# A nanobody at the surface of a DUF4258 protein

The starting design is a nanobody (VHH) that rests all three of its CDR loops against a bacterial DUF4258 domain-containing protein.

Starting design: QVQLVESGGGLVQPGGSLRLSCAASGRLAEIFSRLAMAWFRQAPGQGLEAVATIGAITGWAYYADSVKGRFTISRDNSKNTLYLQMNSLRAEDTAVYYCAAHPGYLGGQDYWGQGTLVTVSS

Target: MSRDKKQGHEMGWTTVVWNDDPQDGNIEHVEQHGLTVEEVEHVLSDFDRMEVSRRSGLPIIFGFLPDGRRVAVVIEEFDDSTVYPVTAFEVRV

In silico complex, binder last:
Amino acid sequence: MSRDKKQGHEMGWTTVVWNDDPQDGNIEHVEQHGLTVEEVEHVLSDFDRMEVSRRSGLPIIFGFLPDGRRVAVVIEEFDDSTVYPVTAFEVRV
Amino acid sequence: QVQLVESGGGLVQPGGSLRLSCAASGRLAEIFSRLAMAWFRQAPGQGLEAVATIGAITGWAYYADSVKGRFTISRDNSKNTLYLQMNSLRAEDTAVYYCAAHPGYLGGQDYWGQGTLVTVSS
């Protein structure tokens, strides 16, 4: 499996997995950073850059929200079409 | 105390194989199955490079282009141990290999082992 062959703007995920568990779920994790499910899904569907996280080694993608914020999303992939956003946060431009 | 301990490094000829292990202890052993884990390496005079990563949620493995098809990351949650099988080793694979654990959604700091040296030399 290769991290370098997937670009969101060309090959987007069709399914985003959300877990609403307040302790172990990813909804709580992204909301703790001031982001909504909808905002994270926007970035997942319209990102411009994918890298390897230097912290975790997981894929990390970057995109802009319509309001101008730059957001990074760390992900795990179940397959080519299904993604789990592990966490998301605003980054400086 | 050190909660990740790497082992299995050593001197090997080009084309050879090694298997690295990383045993978790203490708190990390208690939450082992919930950790994203990775192998990083640092060659002399070089920066740290992510080599292979295995996700906590999906178990999907990710590899640096330089090692794809030669290295395999795996984990055994019953033994709280992460593995890296390295085949077809090359001189450029010479490095100190570090095991890392990222608690992700659990919060807190990343954890690193002290490293194990792999030398590929004829």

Residues are numbered sequentially along each chain, not by an antibody scheme. The binder's CDR2 lies against target strands carrying G57 to P59 and E76 to D79. In CDR1, R34 forms a salt bridge with target D24, while CDR3 reaches from the target's R55 and S56 to the helix bearing H29.

All structures and changes in binding here are computed predictions rather than measurements. Each candidate is made from, and compared with, the best design so far, called the incumbent.

## CDR2 on the strands, CDR3 by the helix

What happens when I57K/Y105S alters both loops at once? The candidate scores below the starting design. I57 packs against target E76 and Y84, and Y105 against target D24 and H29. Their replacements cannot be placed reliably, so either change could be responsible.

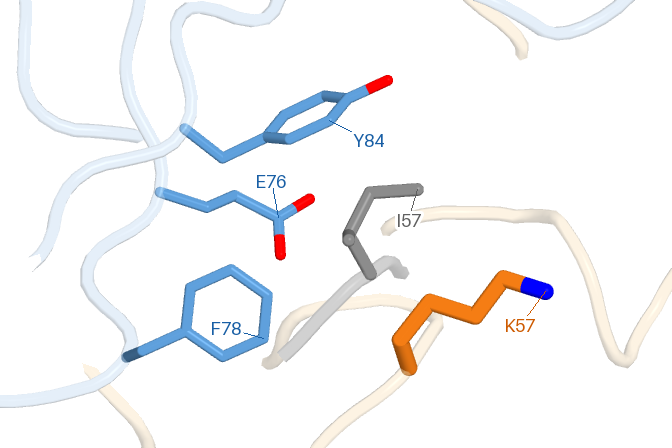
I57K laid onto the earlier pose, with the old side chain gray, the new one orange, and target E76, F78 and Y84 blue. These views use one predicted model apiece and draw its polar contacts as dashes; some don't hold up in repeat predictions, and the text doesn't count them.

How does T53A, in CDR2, fare? It is predicted to destabilize the complex. T53 hydrogen-bonds to target R3 and the backbone of target G57, and rests against G57 and L58. The candidate's pose is uncertain, but alanine has no hydroxyl and less bulk, which plausibly costs both kinds of contact.

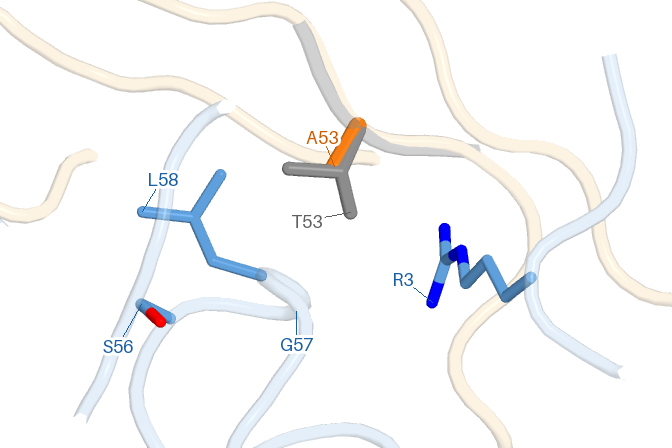
T53A on the earlier pose, beside target R3, S56, G57 and L58.

What does Y105K do in CDR3? This candidate scores below the incumbent. Y105 lies against target D24 and H29, with its backbone hydrogen-bonded to H29. No dependable arrangement emerges for lysine; its flexible chain may be a poor substitute for a flat ring, even beside an acid.

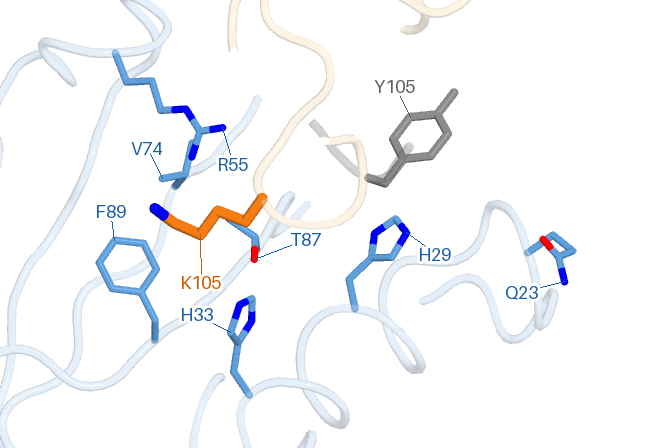
Y105K on the earlier pose, among target Q23, H29, H33, R55, V74, T87 and F89.

And A61T/Y105G? The pair is predicted to destabilize the complex. Binder A61 makes no lasting contact, whereas glycine at 105 removes the ring that meets target D24 and H29. That makes Y105G the likelier cause, though the pose is unresolved and the changes are not separated.

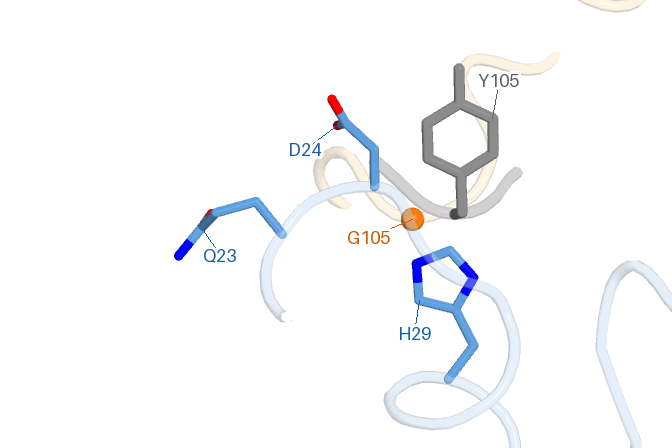
Y105G on the earlier pose, near target Q23, D24 and H29.

What follows when G55K adds a side chain to CDR2? The result scores below the incumbent. Binder G55 only grazes target L58 and E76, and the lysine's placement is unclear. There may be little room here, or the loop may need a backbone shape that glycine adopts most easily.

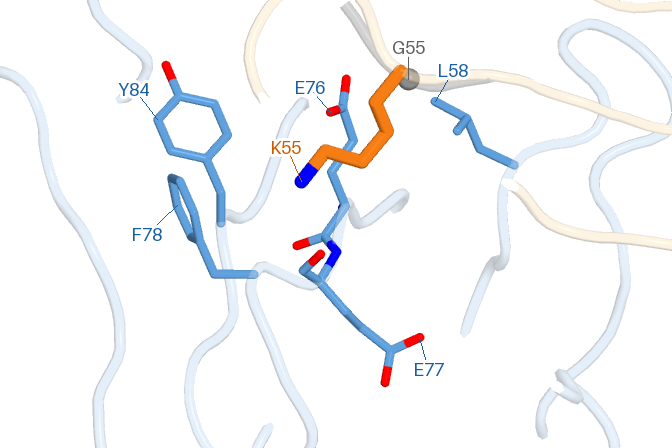
G55K on the earlier pose, with target L58, E76, E77, F78 and Y84.

How does the interface respond to Y62D? The change is predicted to destabilize it. Binder Y62 covers target L58 and P59 and hydrogen-bonds to the side chain and backbone of target E77. The new pose is unreliable, but aspartate would give up that reach and packing while bringing negative charge toward a glutamate.

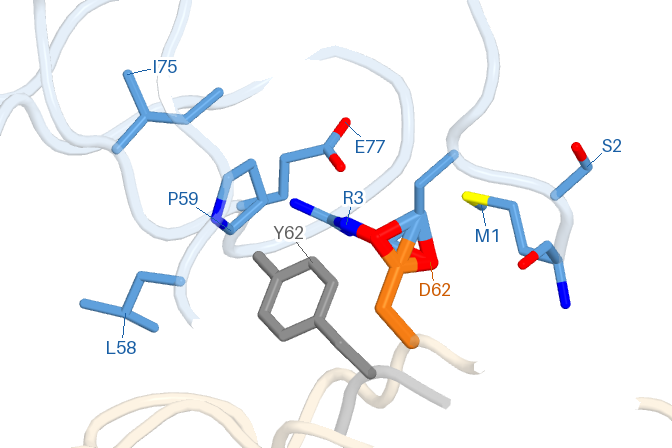
Y62D with target M1, S2, R3, L58, P59, I75 and E77.

What about I57Y, in CDR2? It scores below the incumbent. Isoleucine fits against target E76 and Y84 while its backbone hydrogen-bonds to E76. Tyrosine yields no trustworthy pose, so a poorer fit for the larger ring is only an inference.

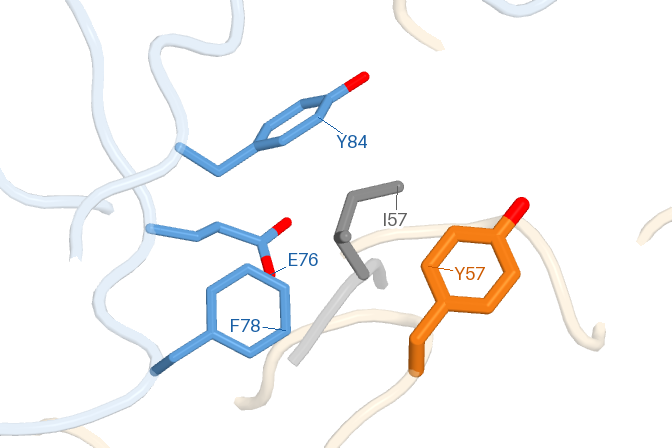
I57Y on the earlier pose, facing target E76, F78 and Y84.

Next door, what is the effect of T58K? The complex is predicted to be destabilized. Binder T58 nestles against target E76, E77 and F78, hydrogen-bonding to E76 and the backbone of E77. Lysine cannot be positioned with confidence; although its charge complements these acids, it is probably too long to keep threonine's close contacts.

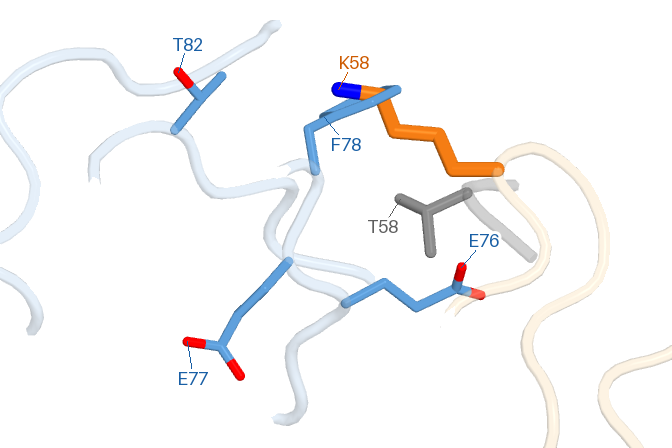
T58K on the earlier pose, against target E76, E77, F78 and T82.

Further along CDR2, how does W60R compare? It scores far above the starting design and becomes the incumbent. Tryptophan spreads over target E77, F78 and D79, whereas arginine packs only against E77, and binder T58 loses its hydrogen bond to that residue's backbone. The contacts alone therefore do not explain the gain. A positive side chain may suit this acidic stretch better than a large hydrophobic ring, although no salt bridge appears.

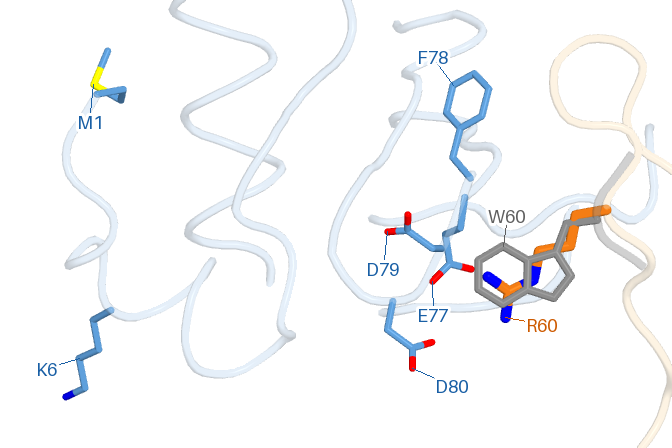
W60R with target M1, K6, E77, F78, D79 and D80.

## CDR3 between the helix and the target's R55 loop

What comes of G104I/L106F? The pair is predicted to stabilize the complex, and both changes are carried forward. Neither original residue touches the target consistently. Now I104 packs against target V86 and hydrogen-bonds through its backbone to target H29, while F106 lies on H29, Q32 and H33 of the helix. The larger side chains probably bury surface that was left open, but neither can be credited alone.

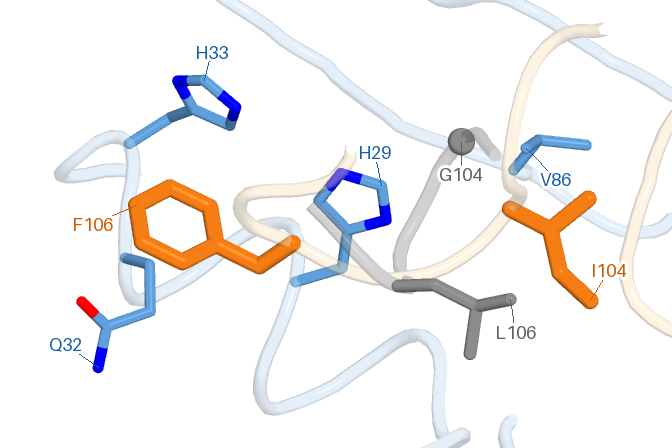
G104I/L106F, with the old binder laid onto the new pose, beside target H29, Q32, H33 and V86.

How does D110R, later in CDR3, turn out? It scores far below the incumbent. D110 forms a salt bridge with target R55, and arginine would turn that attraction into repulsion. This is the likely explanation, though the candidate has no reliable pose to confirm it.

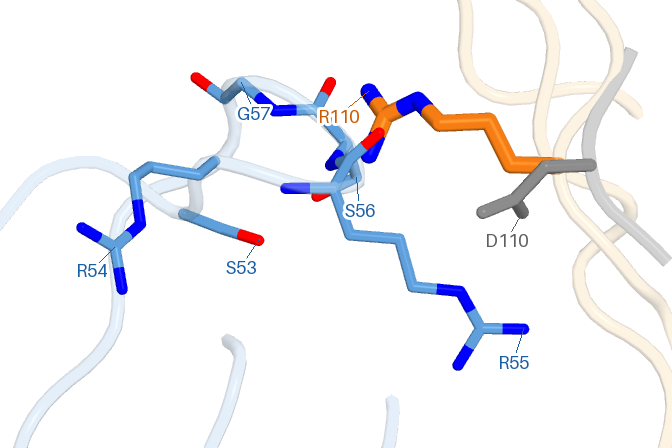
D110R on the earlier pose, near target S53, R54, R55, S56 and G57.

What do H102I/F106Y do together? They are predicted to destabilize the complex greatly. I102 still touches target S56, as histidine does, while Y106 keeps target H29 and Q32 but loses H33. Elsewhere, the binder's framework residue F40 leaves target R54, and its T53 gains a hydrogen bond to the backbone of target S56. The binder may sit differently, but these modest shifts neither account for so large a drop nor single out one change.

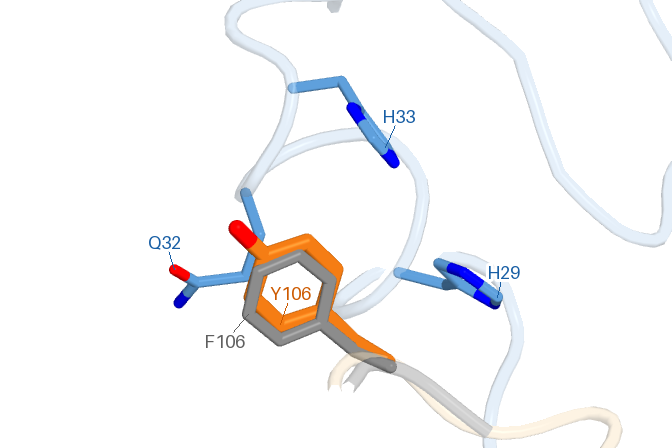
F106Y against target H29, Q32 and H33.

And G55Y/D110P, spanning CDR2 and CDR3? This candidate scores far below the incumbent. Proline cannot keep the aspartate's salt bridge to target R55 and restricts the backbone, while tyrosine adds bulk where glycine just brushes target L58 and E76. Either could do harm, and the modelled complex is too uncertain to say more.

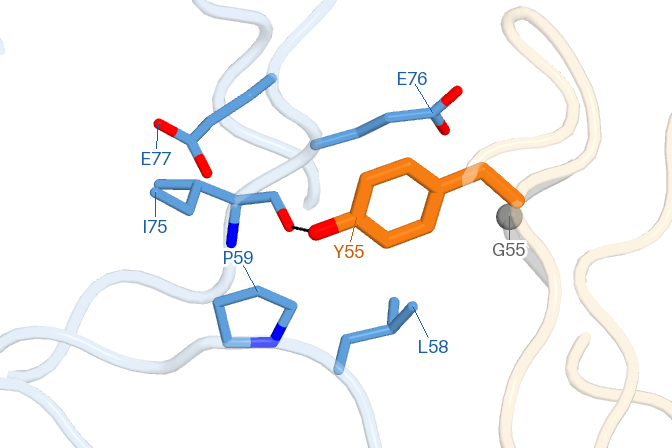
G55Y with target L58, P59, I75, E76 and E77.

## CDR1 and CDR2 around target L58 and the acidic strand

Where does I57F land? It scores below the incumbent. Phenylalanine keeps the backbone hydrogen bond to target E76 and the packing against E76 and Y84, but trades target F78 for V86.

CDR3 rearranges as well. Y105 gains contact with target D24 and H29 and a hydrogen bond to the backbone of target V86, while I104 loses its bond to H29 and F106 leaves target H29 and Q32. Taken with I57Y, this suggests that a ring fits here less well than isoleucine, and that the effect can spread to another loop.

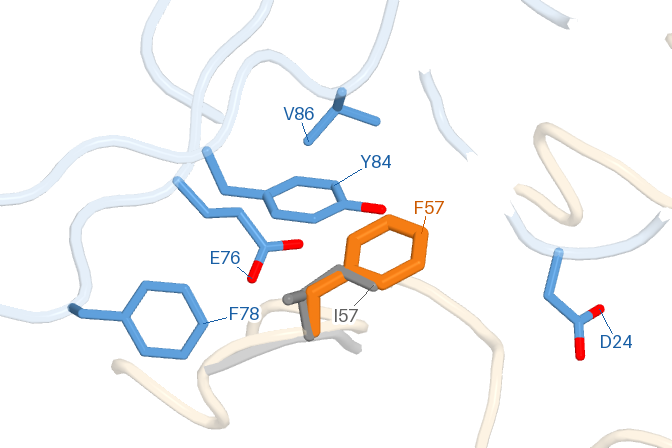
I57F among target D24, E76, F78, Y84 and V86.

What does A36T do in CDR1? It is predicted to stabilize the complex and is kept in the new incumbent. Both alanine and threonine touch target L58, and binder I104 now also packs against target D24. The slightly larger side chain may fill the space beside L58 more snugly and help seat CDR3.

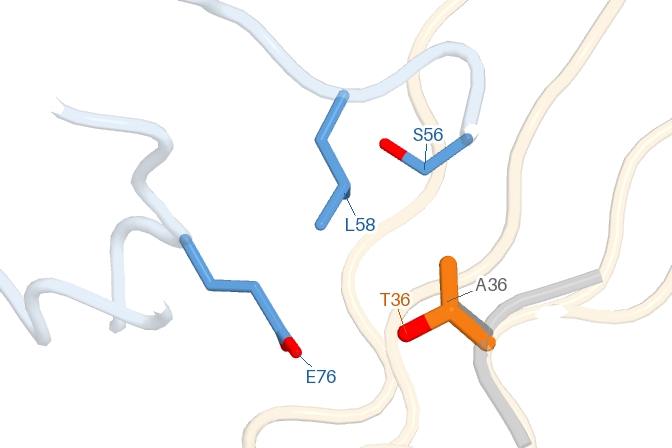
A36T beside target S56, L58 and E76.

How do the small polar side chains of I57T/R60S fare? They score below the incumbent. T57 retains the backbone hydrogen bond to target E76 and contact with Y84, but loses isoleucine's packing against target E76 and F78. S60 replaces arginine's packing on target E77 with a hydrogen bond to its backbone. Binder T58 also bonds to that backbone, and Y62 reaches target M1. The added bonds apparently do not repay the lost packing or charge, though each change's share is unknown.

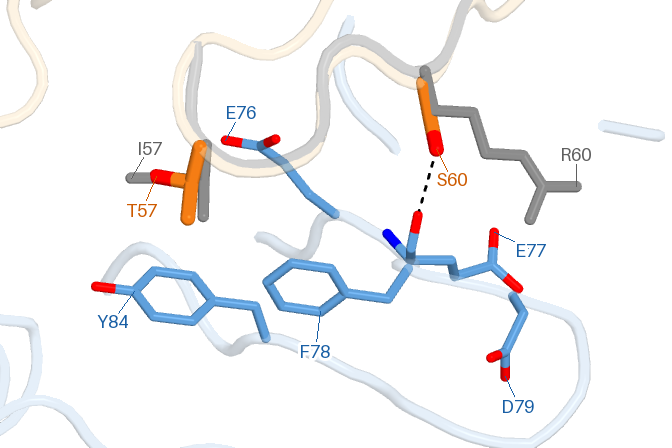
I57T/R60S with target E76, E77, F78, D79 and Y84.

What is the effect of T36N/R60K? The candidate scores about level with the incumbent, which stays in place. N36 touches target L58 as threonine does, and K60 lies against target E77 as arginine does. Similar size at 36 and the same charge at 60 may be enough, although opposing effects could also cancel.

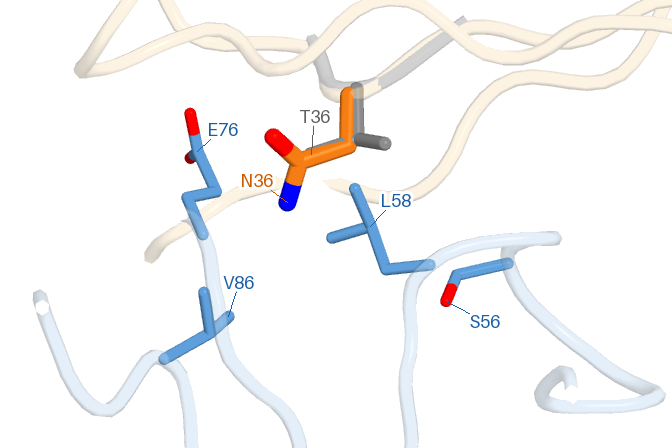
T36N near target S56, L58, E76 and V86.

## The interface as a whole

The best design carries A36T/W60R/G104I/L106F. It scores far above the starting design, and its interface is predicted with confidence.

Final design: QVQLVESGGGLVQPGGSLRLSCAASGRLAEIFSRLTMAWFRQAPGQGLEAVATIGAITGRAYYADSVKGRFTISRDNSKNTLYLQMNSLRAEDTAVYYCAAHPIYFGGQDYWGQGTLVTVSS

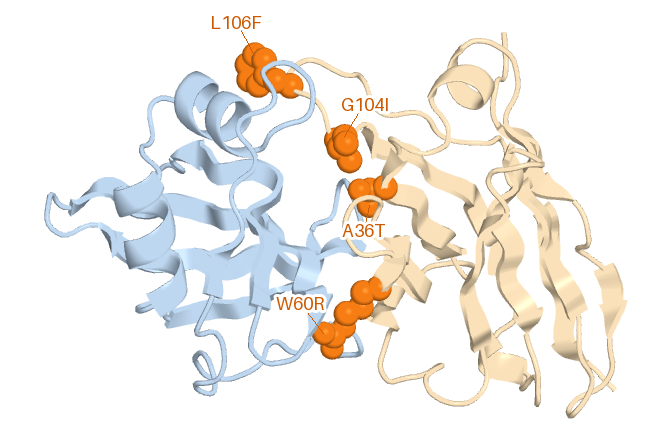
The whole final complex, with the target pale blue, the binder pale orange, and side chains that differ from the start as orange spheres.

Along the target's strands, the predictions favor a closely fitted CDR2, with the backbone of binder residues 56 to 58 hydrogen-bonded to target E76. They prefer threonine at 53 and 58, glycine at 55, branched hydrophobic isoleucine at 57, and tyrosine at 62 to span target L58, P59 and E77. Positive charge is favored at binder position 60, as arginine or perhaps lysine. That preference is local, since lysine at 55 or 58 is predicted to destabilize the complex.

On the helix side, the predictions favor the binder's I104 and F106 as a pair, with tyrosine retained at 105, although that position is varied only before its neighbors change. A small side chain somewhat larger than alanine suits position 36, against target L58. Salt bridges join binder D110 to target R55 and binder R34, which is never varied, to target D24. The main things to avoid are reversing the charge at 110, placing a ring at 57 or an acid at 62, and trimming 53 to alanine.